The nanobody covered a mixed surface on its target, an ABM domain-containing protein from Pseudomonadota. Helices, a strand and an adjoining loop presented hydrophobic side chains interspersed with acidic ones.

Target: MTAPITVIAQIKLAKGKTEKDLLTASDAFEVGFASKQPGILRRELVRKPDGTYLDVVKFRSANDMDVVIEKEKTSEICHAFFSVMDMTDEEFEVCQSLKTYE

Starting nanobody: QWQLVESGGGLVQAGGSLRLSCTASGFTVSLNIIGWYRQTAGNEREWVAFIFIGGTTHYADSVKGRFTISRDNAKNTVYLQMNSLKPEDTAVYYCATLKGLPWASLGDMSYWGQGTPVTVSS

Here is the predicted structure of the unmutated complex.
Amino acid sequence: MTAPITVIAQIKLAKGKTEKDLLTASDAFEVGFASKQPGILRRELVRKPDGTYLDVVKFRSANDMDVVIEKEKTSEICHAFFSVMDMTDEEFEVCQSLKTYE
Amino acid sequence: QWQLVESGGGLVQAGGSLRLSCTASGFTVSLNIIGWYRQTAGNEREWVAFIFIGGTTHYADSVKGRFTISRDNAKNTVYLQMNSLKPEDTAVYYCATLKGLPWASLGDMSYWGQGTPVTVSS
Repeated sequence: MTAPITVIAQIKLAKGKTEKDLLTASDAFEVGFASKQPGILRRELVRKPDGTYLDVVKFRSANDMDVVIEKEKTSEICHAFFSVMDMTDEEFEVCQSLKTYE
Repeated sequence: QWQLVESGGGLVQAGGSLRLSCTASGFTVSLNIIGWYRQTAGNEREWVAFIFIGGTTHYADSVKGRFTISRDNAKNTVYLQMNSLKPEDTAVYYCATLKGLPWASLGDMSYWGQGTPVTVSS
């Protein structure tokens, strides 16, 4: 099973954090972790009309998502990224990627 | 509407085996992290096993080596094969979808089944 998936992760800022904090942490996460994962094909961080955020991540496969999740358990870089978020309301949605137009 | 229905519970002697089933309707099990939890009277639900999107499995230490979680995507069903059962395994077993990772967000479930009771006699 090698079909790509798209994960939509909800992000709310941790108390006292700003969008600037989120963007800085996201850059560090991209350089230090996400760009090094062959299973992460694309990330797009967006702001919703209600002021919360989504991180939209395309994975090469569901198995590649599993691999990333395992690496996140012990990654200090990932934990630093998570520290700017309210993790008590962590949610993500997994979708099959049907078509990508670029 | 989303539903999870557990089945397969019952009475079994210590050392015996049972296979629990969790059939989903209204959503796809392979696009969700699915977990089994159990609860004894007067206690909080405790996690037992999870199966992740890509099929990777995780187990609580108390059941590792004895229980196996699996899924059949064609039947939209997740199973828990329980071997070498002990009286301590007596509980109501629930399946659930998770909002996040099991070790981080145990209290945040999207959907729960009704539960299937398991009794292991000595």

Numbering runs sequentially along each chain and follows no antibody scheme. However plausible they look, the structures and binding effects here were all computed rather than measured.

## Step 1: N32K

Binder Asn32, in CDR1, had no persistent contact with the target. Swapping in N32K was predicted to leave an about equally good binder. Lysine found no partner either, and the starting design remained the running best.

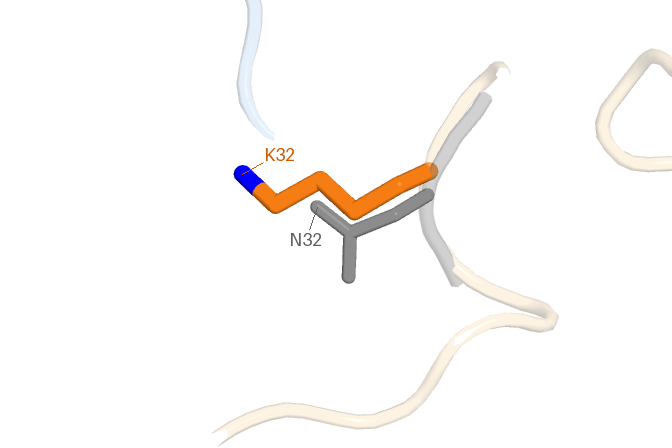
N32K, with the old side chain gray and the new one orange; target residues, blue in close-ups, are too distant to appear. These views use one predicted model apiece and draw its polar contacts as dashes; the description keeps to bonds found in a majority of the models.

## Step 2: K99Y

In CDR3, Lys99 lay against target Glu91, formed a salt bridge with it, and made a backbone-to-backbone hydrogen bond with target Phe92. The computed effect of K99Y on binding was strongly unfavorable. Tyrosine touched target Glu90, Glu91 and Phe92, but that apparently could not replace the lost polar interactions.

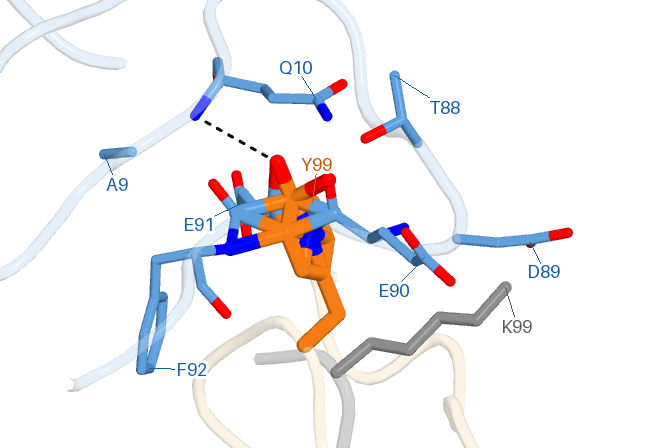
K99Y, with target residues including Glu90, Glu91 and Phe92.

## Step 3: L101G

Leu101, also in CDR3, rested on target Ile69. In silico, L101G lowered affinity sharply. Glycine only grazed target Glu90 and Phe92, probably leaving hydrophobic surface uncovered.

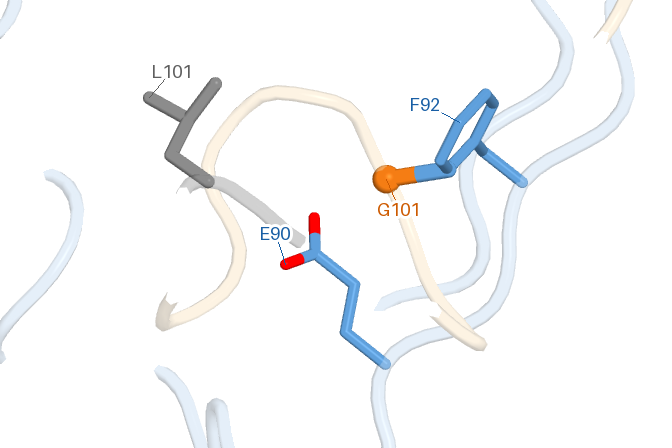
L101G near target Glu90 and Phe92, with the old binder superposed on the new pose.

## Step 4: D108E

Asp108 of CDR3 just brushed target Thr88. With D108E, the nanobody was expected to bind about as well as the running best. Glutamate kept the same charge and the same marginal contact.

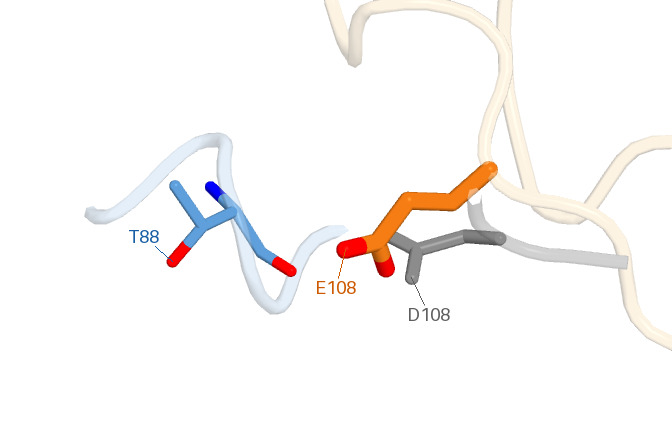
D108E beside target Thr88.

## Step 5: D108N

This substitution neutralized the same aspartate beside target Thr88. The predicted effect was favorable, and D108N joined the running best. Asparagine lightly touched target Met87, Thr88 and Glu90, while binder Leu101 gained a backbone hydrogen bond to Glu90. Since glutamate had made little difference, removing negative charge near this acidic loop was the likely benefit.

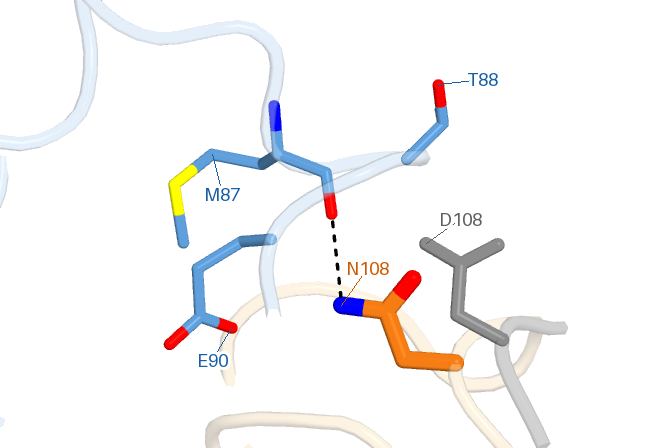
D108N near target Met87, Thr88 and Glu90, with the old binder superposed on the new pose.

## Step 6: P102Y

Pro102 in CDR3 sat against target Ile69. In the model, P102Y reduced affinity. Tyrosine held no stable contact, and the loop may also have missed proline's rigidity.

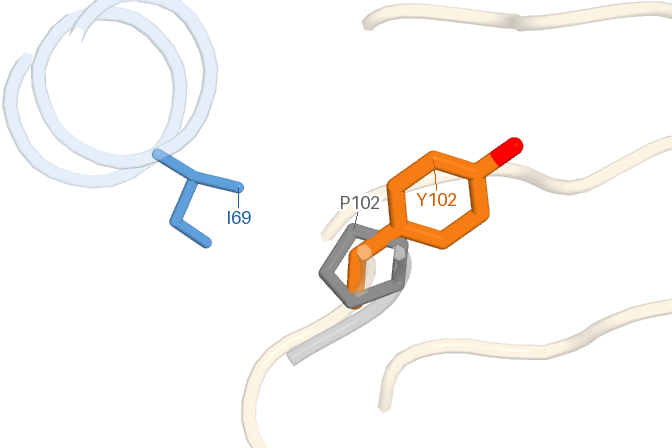
P102Y beside target Ile69.

## Step 7: F52H and K99Y

Phe52 of CDR2 contacted target Asp66 and Ile69, while binder Lys99 engaged target Glu91 and the Phe92 backbone. Introducing F52H and K99Y together gave a far weaker predicted binder. The complex could not be modelled reliably, so there were no new contacts to interpret. K99Y had been damaging alone, which left the histidine's share unknown.

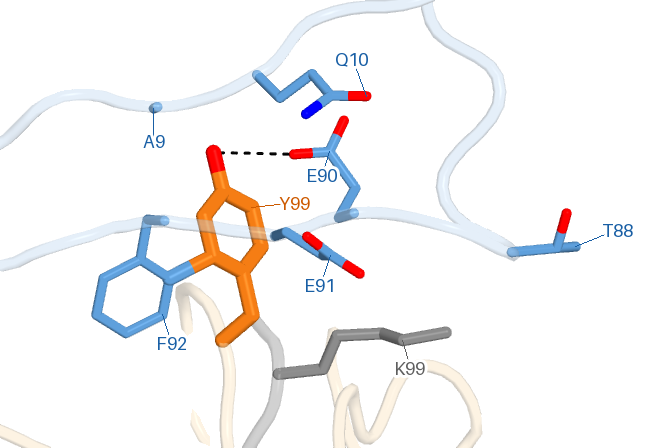
K99Y from this pair, with target residues including Glu90, Glu91 and Phe92.

## Step 8: L31Y

Leu31 in CDR1 leaned on target Val94. The computed effect of L31Y was essentially nil, and it was not kept. Tyrosine retained Val94 and reached target Gln96 with a hydrogen bond, and binder Trp103 gained one to the backbone of target Ile69. The contacts did not explain why these additions brought no gain.

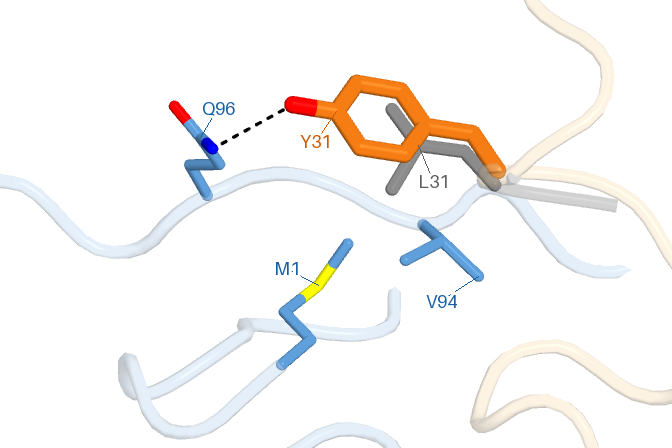
L31Y with target Met1, Val94 and Gln96.

## Step 9: A104F

Ala104 in CDR3 scarcely reached target Met87. In silico, A104F raised affinity, and it was carried forward with D108N. The ring settled against target His79, Phe82 and Met87, probably burying a largely hydrophobic patch that alanine was too small to cover. Hydrogen bonds also appeared from binder Trp103 to the target's Ile69 backbone and from binder Asn108 to target Glu90.

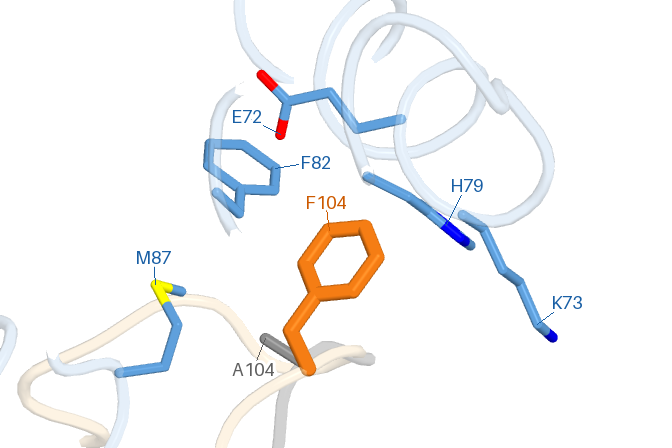
A104F among target residues including His79, Phe82 and Met87.

## Step 10: L31Y and T56I

Binder Leu31 touched target Val94, and Thr56 in CDR2 held target Asp66 through backbone and side-chain hydrogen bonds. Swapping in L31Y and T56I was predicted to weaken binding. Tyrosine stayed on Val94, isoleucine kept the backbone bond and contacted target Asp66 and Glu70, and binder Leu101 reached target Ile69. Given L31Y's earlier neutrality, the lost threonine hydroxyl was the likelier cause, though T56I was never tried alone.

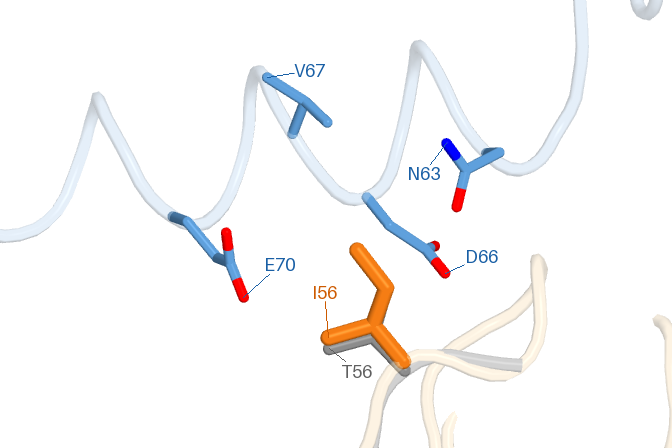
T56I with target Asn63, Asp66, Val67 and Glu70.

## Step 11: K99H

In the running best, Lys99 had its salt bridge to target Glu91 and its backbone bond to target Phe92. The modelled effect of K99H was unfavorable. Histidine preserved only the backbone bond, suggesting that a long, positive side chain suited Glu91 better than either ring tried here.

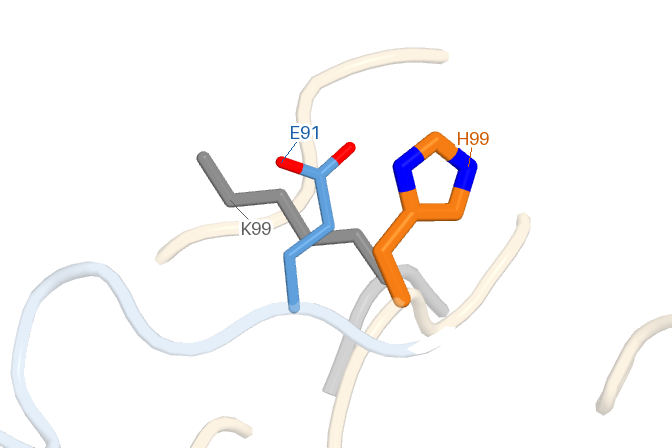
K99H beside target Glu91.

## Step 12: L101G

Binder Leu101 now nestled against target Phe82, Glu90 and Phe92, with a backbone hydrogen bond to Glu90. L101G again cut computed affinity steeply. Glycine kept that bond but none of the packing, and the binder lost both Lys99's salt bridge and an Asn108 hydrogen bond to Glu90. The leucine probably helped seat the surrounding loop.

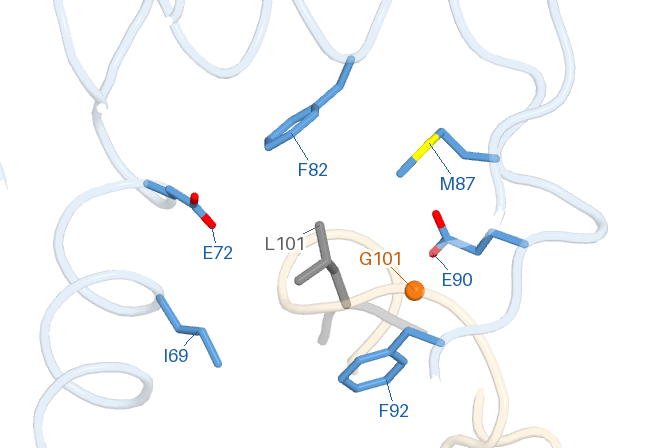
L101G with target residues including Phe82, Glu90 and Phe92.

## Step 13: I33A

Ile33 in CDR1 made only glancing contact with target Ile69 and Phe92. I33A left a much weaker predicted binder. Alanine had no lasting contact, binder Ile53 lost its packing on target Met65 and its backbone bond to target Asp66, and binder Asn108 lost a bond to target Glu90. Ile33 seemed to buttress the neighbouring loops.

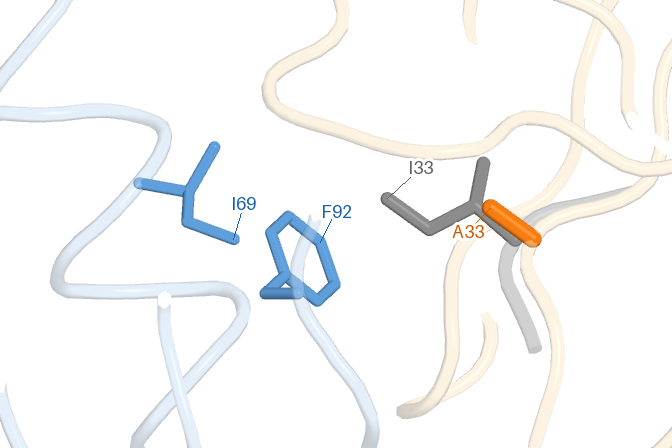
I33A with target Ile69 and Phe92.

## Step 14: N108H

Binder Asn108 hydrogen-bonded to the backbone and side chain of target Glu90. The predicted effect of N108H was about neutral, so asparagine stayed. Histidine lay against target Thr88 and bonded to its backbone, while binder Lys99 lost its salt bridge. The position apparently accepted either largely uncharged, polar side chain.

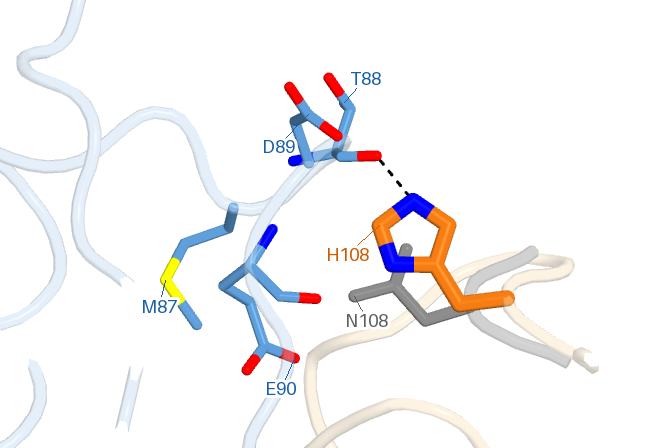
N108H with target Met87, Thr88, Asp89 and Glu90.

## Step 15: I33V and W103Y

Binder Ile33 skimmed target Ile69 and Phe92, while Trp103 in CDR3 covered target Ile69 and Lys73 and bonded to the Ile69 backbone. In silico, I33V with W103Y lowered affinity. Valine made no consistent contact. Tyrosine kept the packing but traded the backbone bond for contact and a hydrogen bond with target Glu70, and binder Asn108 lost a bond to target Glu90. Either smaller side chain could have been responsible.

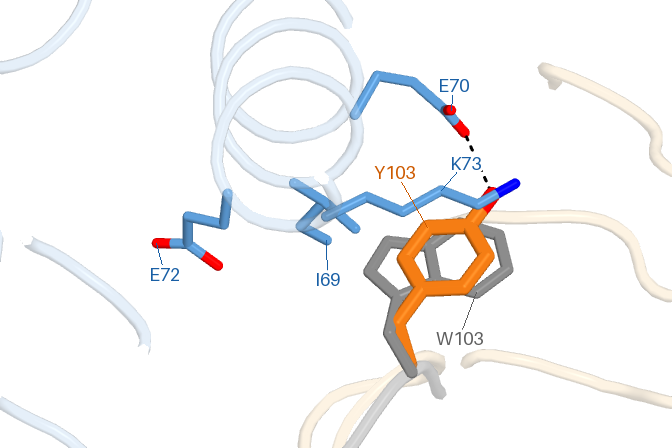
W103Y with target Ile69, Glu70, Glu72 and Lys73.

## Step 16: F52L and S110T

Binder Phe52 rested on target Asp66 and Ile69, whereas Ser110 in CDR3 had no regular partner on the target. Swapping in F52L and S110T gave a stronger predicted binder, and both were kept. Leucine touched the same residues, and threonine stayed off the interface. Binder Leu101 gained contact with target Ile69, and binder Asn108 exchanged a bond to target Glu90 for one to the Thr88 backbone. A smaller residue at 52 may have let CDR3 settle, but neither substitution was tested alone.

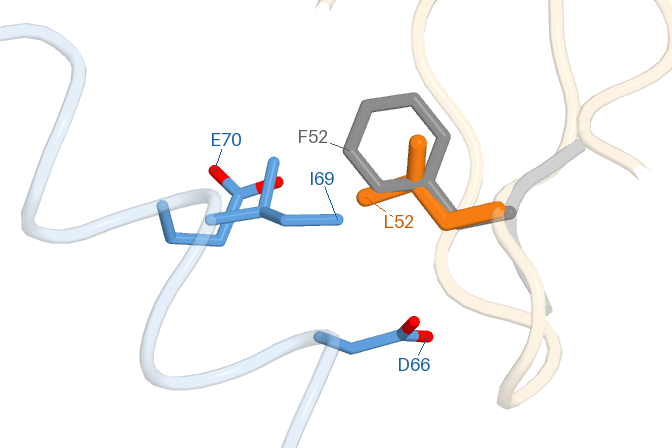
F52L with target Asp66, Ile69 and Glu70.

## What the predictions favored

The best design carried F52L, A104F, D108N and S110T. It was predicted to bind far better than the start, with a confidently modelled interface.

Final nanobody: QWQLVESGGGLVQAGGSLRLSCTASGFTVSLNIIGWYRQTAGNEREWVAFILIGGTTHYADSVKGRFTISRDNAKNTVYLQMNSLKPEDTAVYYCATLKGLPWFSLGNMTYWGQGTPVTVSS

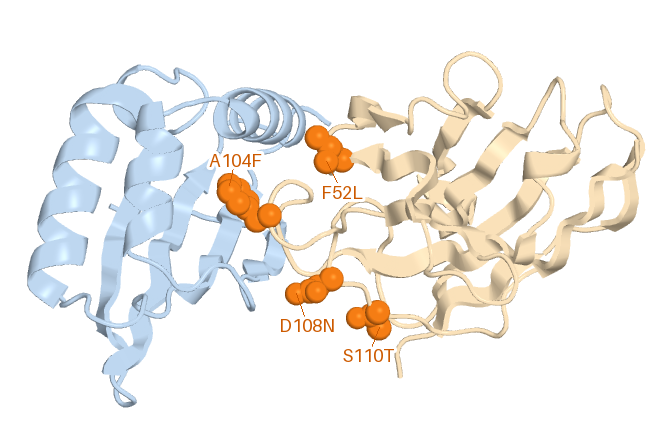
The final complex, with the target pale blue, the binder pale orange and the substituted side chains as orange spheres.

The predictions favored substantial hydrophobic side chains in CDR3, where Leu101, Trp103 and Phe104 together covered target Ile69, Phe82, Met87 and Phe92. Binder Ile33 appeared to provide support, and Leu31, Leu52 and Ile53 extended the binder's packing.

On the polar side, the backbone of binder residues 53 to 56 and the Thr56 hydroxyl held target Asp66, while binder His58 bonded to target Glu70. Lysine was preferred at binder position 99, against target Glu91 and the Phe92 backbone, although its salt bridge was absent from the final model. Binder position 108 favored a neutral polar residue.

The changes to avoid in the binder, on these predictions, were stripping the side chain at 33 or 101, putting a ring at 99, replacing Pro102 with tyrosine, placing an acid at 108 and, less certainly, removing the hydroxyl at 56.